# Mutating an antibody Fv against the IS150 protein InsJ-like domain

Target: MTKGRDTTPEERIEIVRECIAGGDDYGGIALKYKVSYQQIYTWTKKYREMGEAGLEDRRGHRVGTLPSRTPEEELRDRIAQLEREKYDLEMENALLKKVKELERRRR

Starting Fv: VH: QVQLQQSGPELVKPGASVKISCKASGYIFLIYAMNWVKQRPGQGLEWIGRIRPLYNGINYSEKFKGKATLTADKSSSTAYMHLSSLTSVDSAVYFCARLPFGLSASYNRDYWGQGTSVTVSS VL: DILLTQSPAILSVSPGERVSLSCRASQSVYDFLHWYQQRTNGSPRPLIKYATTLLSGIPSRFSGSGSGTDFTLNINSVESEDIADYFCQQNSRGTETFGAGTKLELK

This is the structural model for those sequences.
Amino acid sequence: MTKGRDTTPEERIEIVRECIAGGDDYGGIALKYKVSYQQIYTWTKKYREMGEAGLEDRRGHRVGTLPSRTPEEELRDRIAQLEREKYDLEMENALLKKVKELERRRR
Amino acid sequence: QVQLQQSGPELVKPGASVKISCKASGYIFLIYAMNWVKQRPGQGLEWIGRIRPLYNGINYSEKFKGKATLTADKSSSTAYMHLSSLTSVDSAVYFCARLPFGLSASYNRDYWGQGTSVTVSS
Amino acid sequence: DILLTQSPAILSVSPGERVSLSCRASQSVYDFLHWYQQRTNGSPRPLIKYATTLLSGIPSRFSGSGSGTDFTLNINSVESEDIADYFCQQNSRGTETFGAGTKLELK
């Protein structure tokens, strides 16, 4: 397993939901999203216990009860969102390259 | 736009087999999982199984192991379900449905085919 | 297997009424409970994901609540176009199950 990486709460929720719906394939999910096995295992346990609230960065800062966010928190959230978008695009690009390779071999 | 076009109605005799197709368009076929669902009249929906075309990952409902076989043809972007040894309880409408993908998709990305009616007549 | 029990089986209402449709799971499905609408001769149409998340393009009169084993789909003010069957579905264990549905009809 690779080392973990920074994630947003929204990203963790989506990753965990896929993991649980697929039957707890922690290793496959870790590889797919480039997160550590321990990250996905821990997030999955927290989600089952607490739902989305279990995946927040800090208690009370992102779910329902947050005060107005500071400029720094807004920037960090934007950075995490952009990193997620970059990861999604890199994943799609890698899969598209794989599909093109498979199509060439069939010819 | 995402479309799932299923093959037409089937009328078959007991003991026969049928192969239902689900042709996908409007998205990258290989990266999305495909569900198959059965609906008998007066009975709700039953999950049959799921196939991930990229690596041919298949999960079946225990009830449908031995009855259904899921495959995918990557070159035609078509998923298939083969139903064997048909009896009257297999008479139903069968749907394919594309499941959501990863972090770039919203949770609302279920897309369903129009359904394929299979009638097993004695 | 996780059983989903929907009640009532049939619900007759007048236009404009508020309705609540129940779905109970035999074991906790966390928030992995989803709601679908199916009109006569139509394909299932997703309405609500993860118990409470209203999908894009679904009228705001629809809402969902609940977690664990008890879930509710609400229609704030029923319209004639809402006449359909409504199903709950869970995917909390790598497999999927559906409730038997509630038929909504107008008086």

The target is a bacterial insertion element IS150 protein InsJ-like helix-turn-helix domain-containing protein. Initially, the Fv's light chain covered a helical patch comprising Arg17, Ile20, Ala21, Tyr47 and Arg48, while its heavy chain reached Glu11, Tyr33 and the C-terminal stretch from Tyr87 onward.

H: and L: mark heavy- and light-chain residues, numbered sequentially along each chain; target residues have no prefix. All structures and outcomes here were computed, not measured in a lab. Each mutant was compared with the working design, the best up to that point.

## L:S92N/L:G94H

The L:S92N/L:G94H mutant was far inferior by the score. In CDR-L3, L:Ser92 had grazed Ile20 and Arg48, and L:Gly94 the stretch from Ile20 to Gly23. With both enlarged, no reliable binding position emerged. Crowding was plausible, but neither mutation could be singled out.

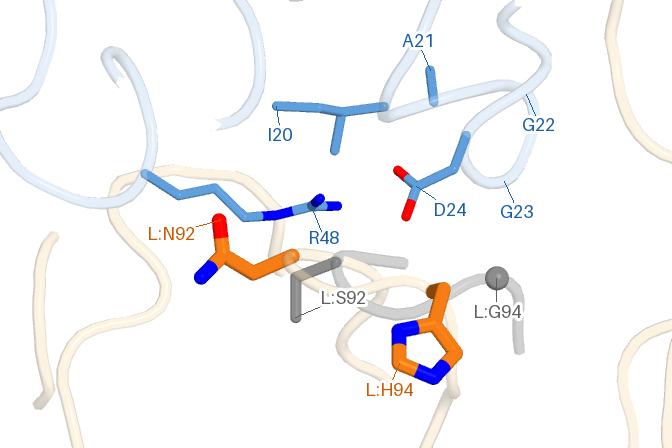
L:S92N/L:G94H near Ile20, Ala21 and Arg48, with old side chains gray, new ones orange and target residues blue. The close-ups each come from a single predicted structure, whose polar contacts are dashed; the description keeps to bonds found in a majority of the models.

## L:F32S/L:N91Y

L:F32S/L:N91Y was predicted to bind much more weakly. L:Phe32 in CDR-L1 had packed against Arg17, Ile20, Ala21 and Tyr47, and L:Asn91 in CDR-L3 against Ala21. The mutant could not be placed confidently. Serine may have left a cavity, or tyrosine may have been too bulky.

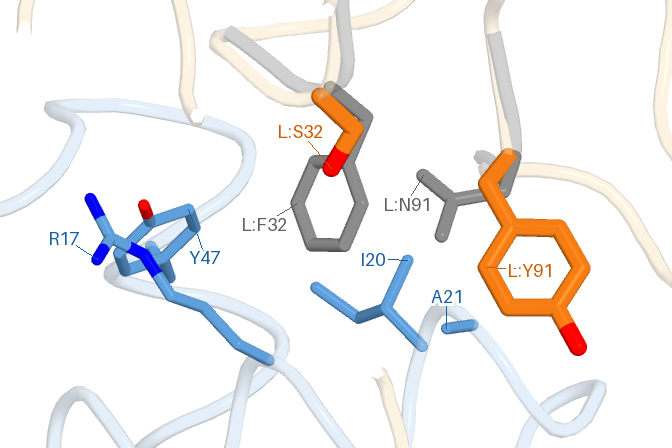
L:F32S/L:N91Y laid onto the earlier pose, beside Arg17, Ile20, Ala21 and Tyr47.

## H:I31E/H:Y107L

H:I31E/H:Y107L was superior by the score and became the working design. In CDR-H1, H:Ile31 had rested on Leu95, whereas the glutamate found no stable partner. Position H:107 in CDR-H3 had none before or after. The Fv shifted, also losing the contacts of H:Ile28 with Leu96 and H:Leu30 with Val99. These contacts did not explain the gain.

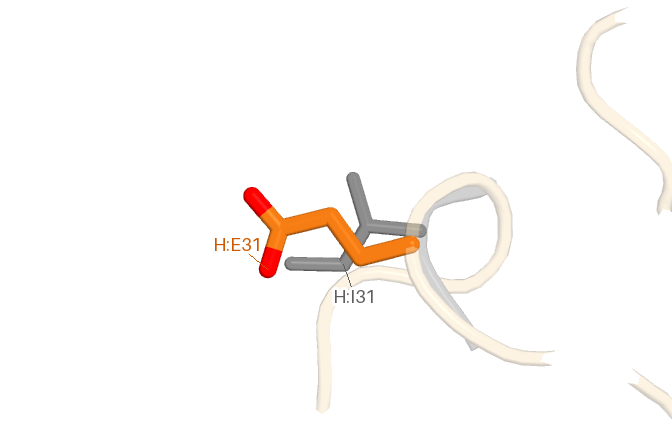
H:I31E with the old binder laid onto the new pose; no target residue is close enough to draw.

## L:Y50R

Predicted binding weakened sharply with L:Y50R. L:Tyr50 in CDR-L2 had lain against Arg17, and the mutant had no dependable pose. An aromatic ring is a good surface for arginine, whereas a second positive charge probably repelled it.

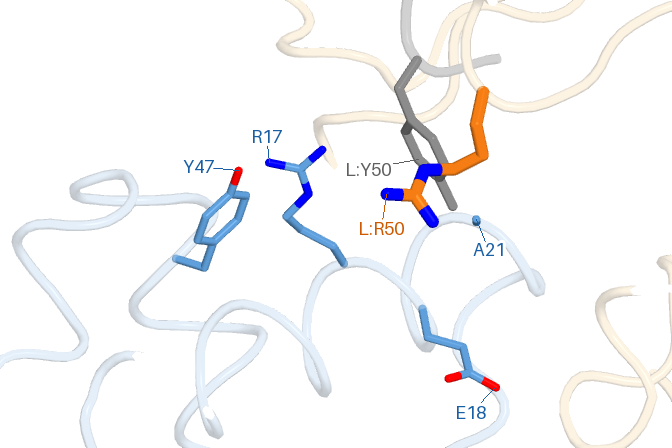
L:Y50R beside Arg17, Glu18, Ala21 and Tyr47.

## H:G102N

H:G102N was predicted to bind more tightly and was carried forward. This CDR-H3 glycine had only brushed Glu18 and Tyr33. Asparagine packed against Glu14 and hydrogen-bonded to its backbone, suggesting that a small amide put previously unused space to work.

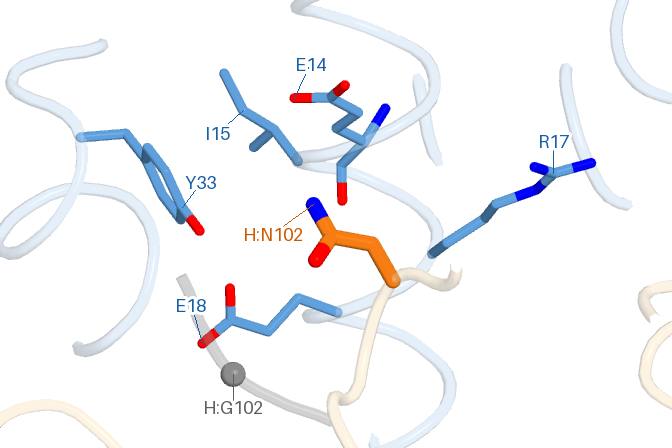
H:G102N near Glu14, Glu18 and Tyr33, with the old binder laid onto the new pose.

## L:Y30R

By the score, L:Y30R was greatly inferior. Like the CDR-L1 tyrosine it replaced, arginine packed against Arg48, and it added a hydrogen bond to that residue's backbone. Neighboring L:Asp31 regained a salt bridge to Arg17 that it had in the starting design, but lost its hydrogen bond and packing with Tyr47. That loss, or the positive charge beside Arg48, may have outweighed the new bonds.

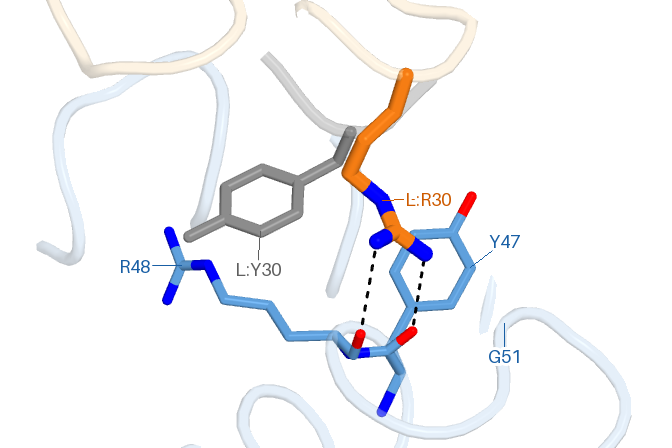
L:Y30R next to Tyr47, Arg48 and Gly51.

## H:S106D/L:S92L

The pair H:S106D/L:S92L was expected to bind far more weakly. H:Ser106 in CDR-H3 had no persistent target contact, and L:Ser92 just reached Ile20 and Arg48. The mutant's placement was uncertain, leaving open whether the added charge or the added bulk was responsible.

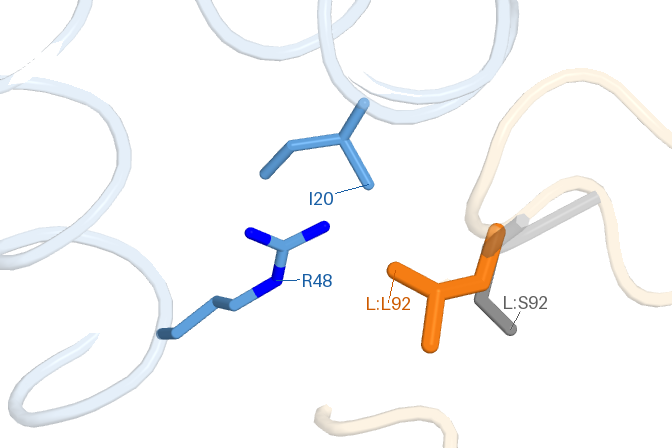
L:S92L laid onto the earlier pose, near Ile20 and Arg48.

## H:L54P/L:S92L

H:L54P/L:S92L came out far inferior by the score. H:Leu54 in CDR-H2 had no lasting partner at this stage, and no convincing complex was modelled. Proline could have distorted the loop, but replacing L:Ser92 beside Ile20 and Arg48 was common to this mutant and the last.

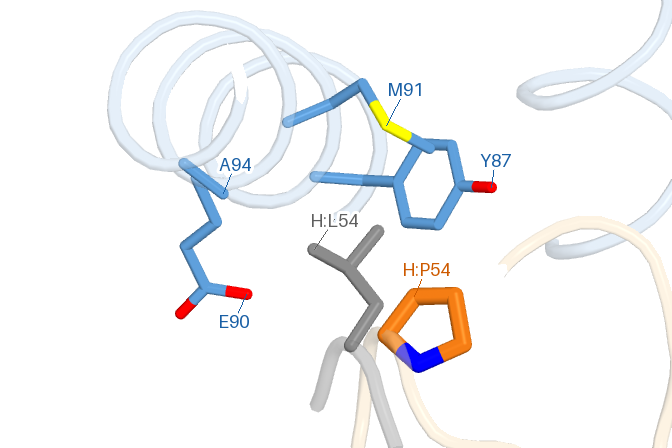
H:L54P laid onto the earlier pose, near Tyr87, Glu90, Met91 and Ala94.

## L:S92L

Alone, L:S92L was predicted to bind much more weakly. Putting leucine where serine had skimmed Ile20 and Arg48 was enough to leave the pose unresolved, perhaps for lack of room. This mutation could therefore account for both preceding results without implicating either heavy-chain change.

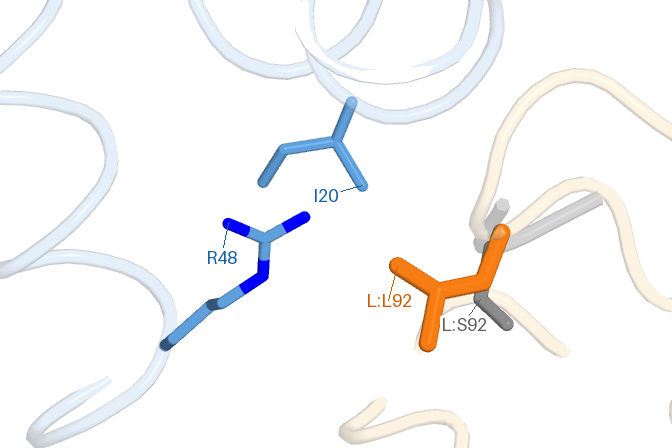
L:S92L beside Ile20 and Arg48, laid onto the earlier pose.

## L:Y50Q/L:S92K

With L:Y50Q/L:S92K, the design was inferior by the score, and by a wide margin. No trustworthy pose remained. Glutamine removed the ring against Arg17, while lysine brought length and positive charge near Arg48. Either might have sufficed.

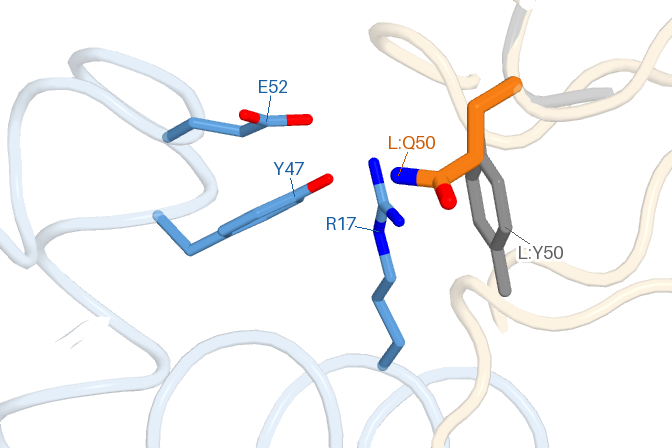
L:Y50Q laid onto the earlier pose, near Arg17, Tyr47 and Glu52.

## L:D31F

L:D31F caused a large drop in predicted affinity. L:Asp31 had packed against Tyr47 and hydrogen-bonded to it, and the mutant lacked a credible binding position. Phenylalanine's side chain cannot make that bond and was probably too large as well.

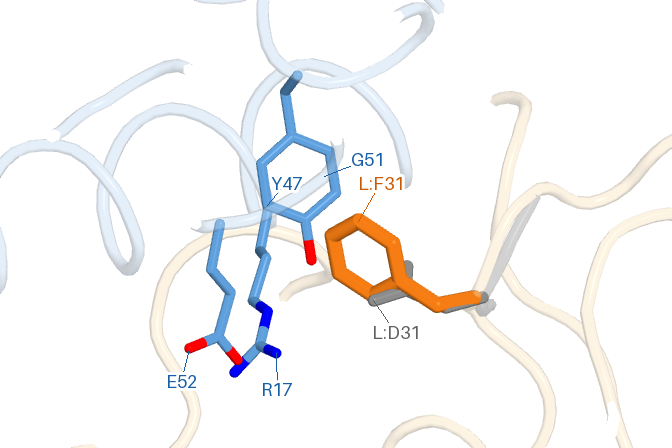
L:D31F laid onto the earlier pose, among Arg17, Tyr47 and Glu52.

## L:G94Q

Much weaker binding was predicted for L:G94Q. By now, L:Gly94 formed a backbone-to-backbone hydrogen bond with Ala21; with glutamine, the Fv could not be reliably positioned. Such a close approach may depend on glycine's size or flexibility, which would also fit the earlier histidine mutant.

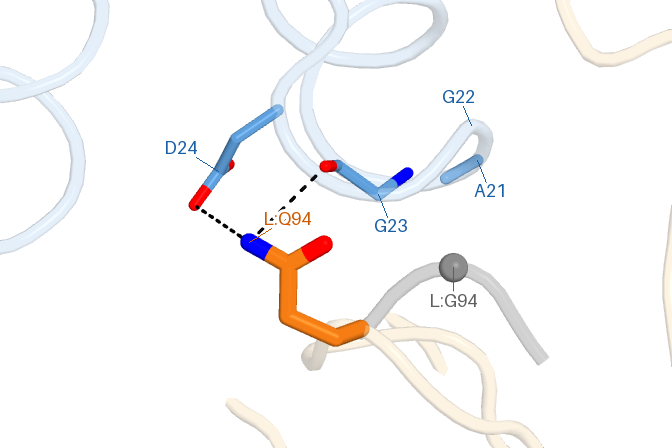
L:G94Q beside Ala21, Gly22, Gly23 and Asp24.

## H:R52F/L:F32Y

The score rated H:R52F/L:F32Y far inferior. H:Arg52 in CDR-H2 had only grazed Gly22, while L:Phe32 nestled against Arg17, Ile20 and Tyr47. The mutant gave no clear pose. An extra hydroxyl may not have fitted that snug patch, though the loss of the arginine could also have mattered.

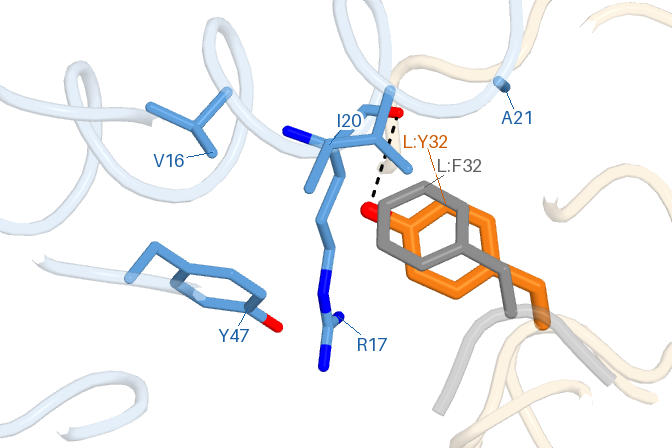
L:F32Y among Arg17, Ile20, Ala21 and Tyr47.

## H:Y55N/H:F101L

For H:Y55N/H:F101L the prediction was tighter binding, making it the working design. Position H:55 in CDR-H2 had no steady partner with either side chain. In CDR-H3, H:Leu101 packed against Glu18 and Ala21 just as phenylalanine had. A ring was apparently unnecessary there, but the unchanged contacts revealed neither why the pair helped nor which mutation counted.

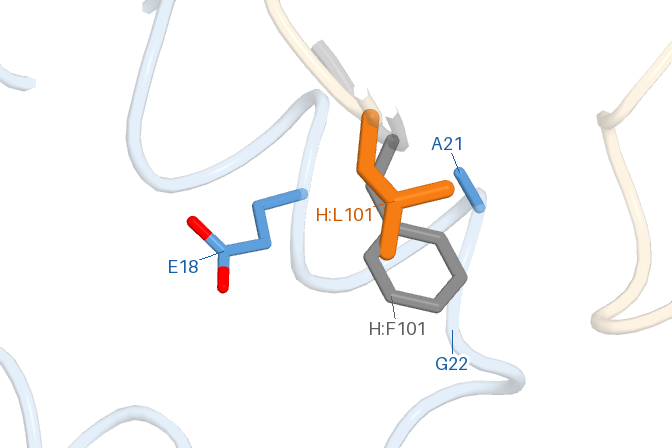
H:F101L beside Glu18, Ala21 and Gly22.

## H:L54F/L:Y30R

H:L54F/L:Y30R proved greatly inferior by the score. H:Leu54 had come to rest on Tyr87 and Glu90; phenylalanine instead met the target's Leu31 and Arg84, and H:Glu31 gained a hydrogen bond involving the backbone with Lys32. L:Arg30 again kept the packing on Arg48 and bonded to its backbone, while L:Asp31 again lost its packing on Tyr47. Since L:Y30R had been costly alone, the phenylalanine's effect stayed unclear.

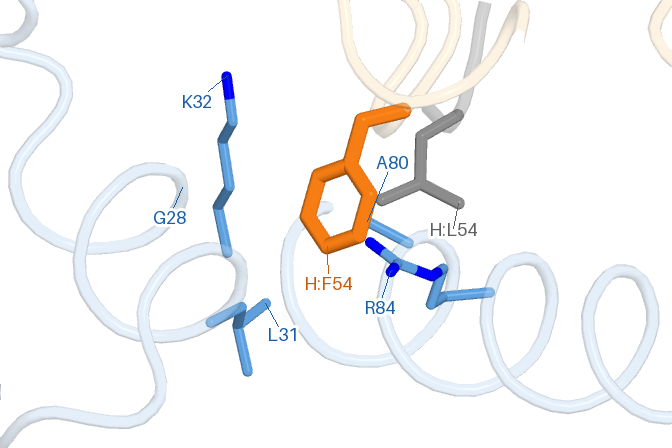
H:L54F near the target's Leu31, Lys32 and Arg84, with the old binder laid onto the new pose.

## L:S92T/L:G94R

Modelled binding was far weaker for L:S92T/L:G94R. Threonine added a methyl group beside Ile20 and Arg48, and arginine replaced the glycine bonded to Ala21. No firm pose was found. The glycine's loss could have been enough, so threonine was not cleanly tested.

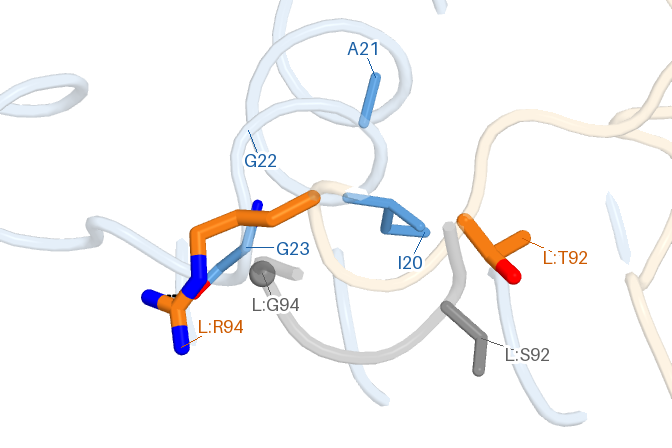
L:S92T/L:G94R along Ile20, Ala21, Gly22 and Gly23.

## L:N91E

L:N91E was inferior by the score, substantially so. Glutamate still touched Ala21, as asparagine had, but the Fv moved. H:Leu54 lost Tyr87, H:Leu101 lost Ala21, and H:Asn102 lost a hydrogen bond it had formed with Glu18. A longer, charged side chain against alanine's methyl group may have displaced the whole interface.

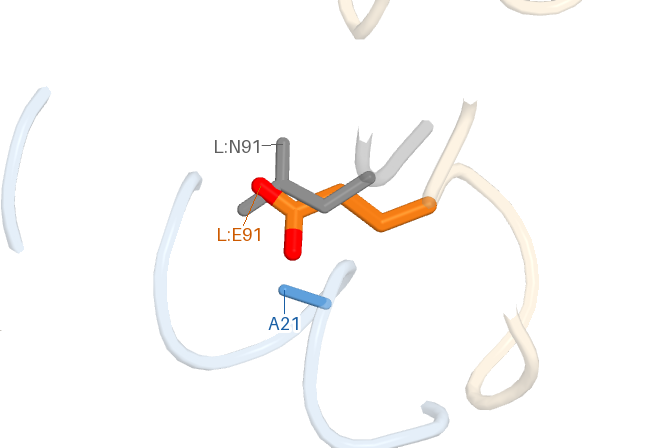
L:N91E beside Ala21.

## The final design

The best design carried H:I31E/H:Y55N/H:F101L/H:G102N/H:Y107L with the original light chain. It was predicted to bind much more tightly than the start, with moderate confidence in the modelled interface.

Final Fv: VH: QVQLQQSGPELVKPGASVKISCKASGYIFLEYAMNWVKQRPGQGLEWIGRIRPLNNGINYSEKFKGKATLTADKSSSTAYMHLSSLTSVDSAVYFCARLPLNLSASLNRDYWGQGTSVTVSS VL: DILLTQSPAILSVSPGERVSLSCRASQSVYDFLHWYQQRTNGSPRPLIKYATTLLSGIPSRFSGSGSGTDFTLNINSVESEDIADYFCQQNSRGTETFGAGTKLELK

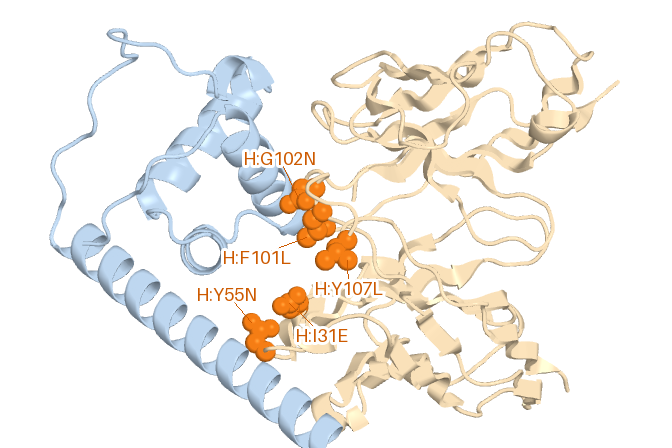
The whole final complex, with the target pale blue, the Fv pale orange and side chains that differ from the start as orange spheres.

## What the predictions favored

On the light chain, the predictions favored aromatic rings against the target's arginines: L:Tyr50 on Arg17, L:Tyr30 on Arg48, and L:Phe32 on Arg17, Ile20 and Tyr47, although L:Phe32 was never changed alone. Tyr47 suited a short hydrogen-bonding partner, L:Asp31, despite the like charge of nearby Glu52. Around Ile20 and Ala21, small, neutral residues were preferred: L:Asn91, L:Ser92 and L:Gly94.

On the heavy chain, the clearest preference was a small amide at H:102, hydrogen-bonding to Glu18 and the Glu14 backbone, with H:Ser104 also touching Glu14. H:Leu101 supplied nonpolar packing on Glu18 and Ala21. Along the C-terminal helix, H:Leu54 met Tyr87 and Glu90, H:Glu31 met Met91, and H:Leu30 met Ala94, though no single mutation tested those contacts.

The predictions argued against positive charge facing Arg17 or Arg48, bulk at L:31, L:92 or L:94, and glutamate at L:91. Even a new hydrogen bond was a poor trade when it came with a loss of contact at Tyr47.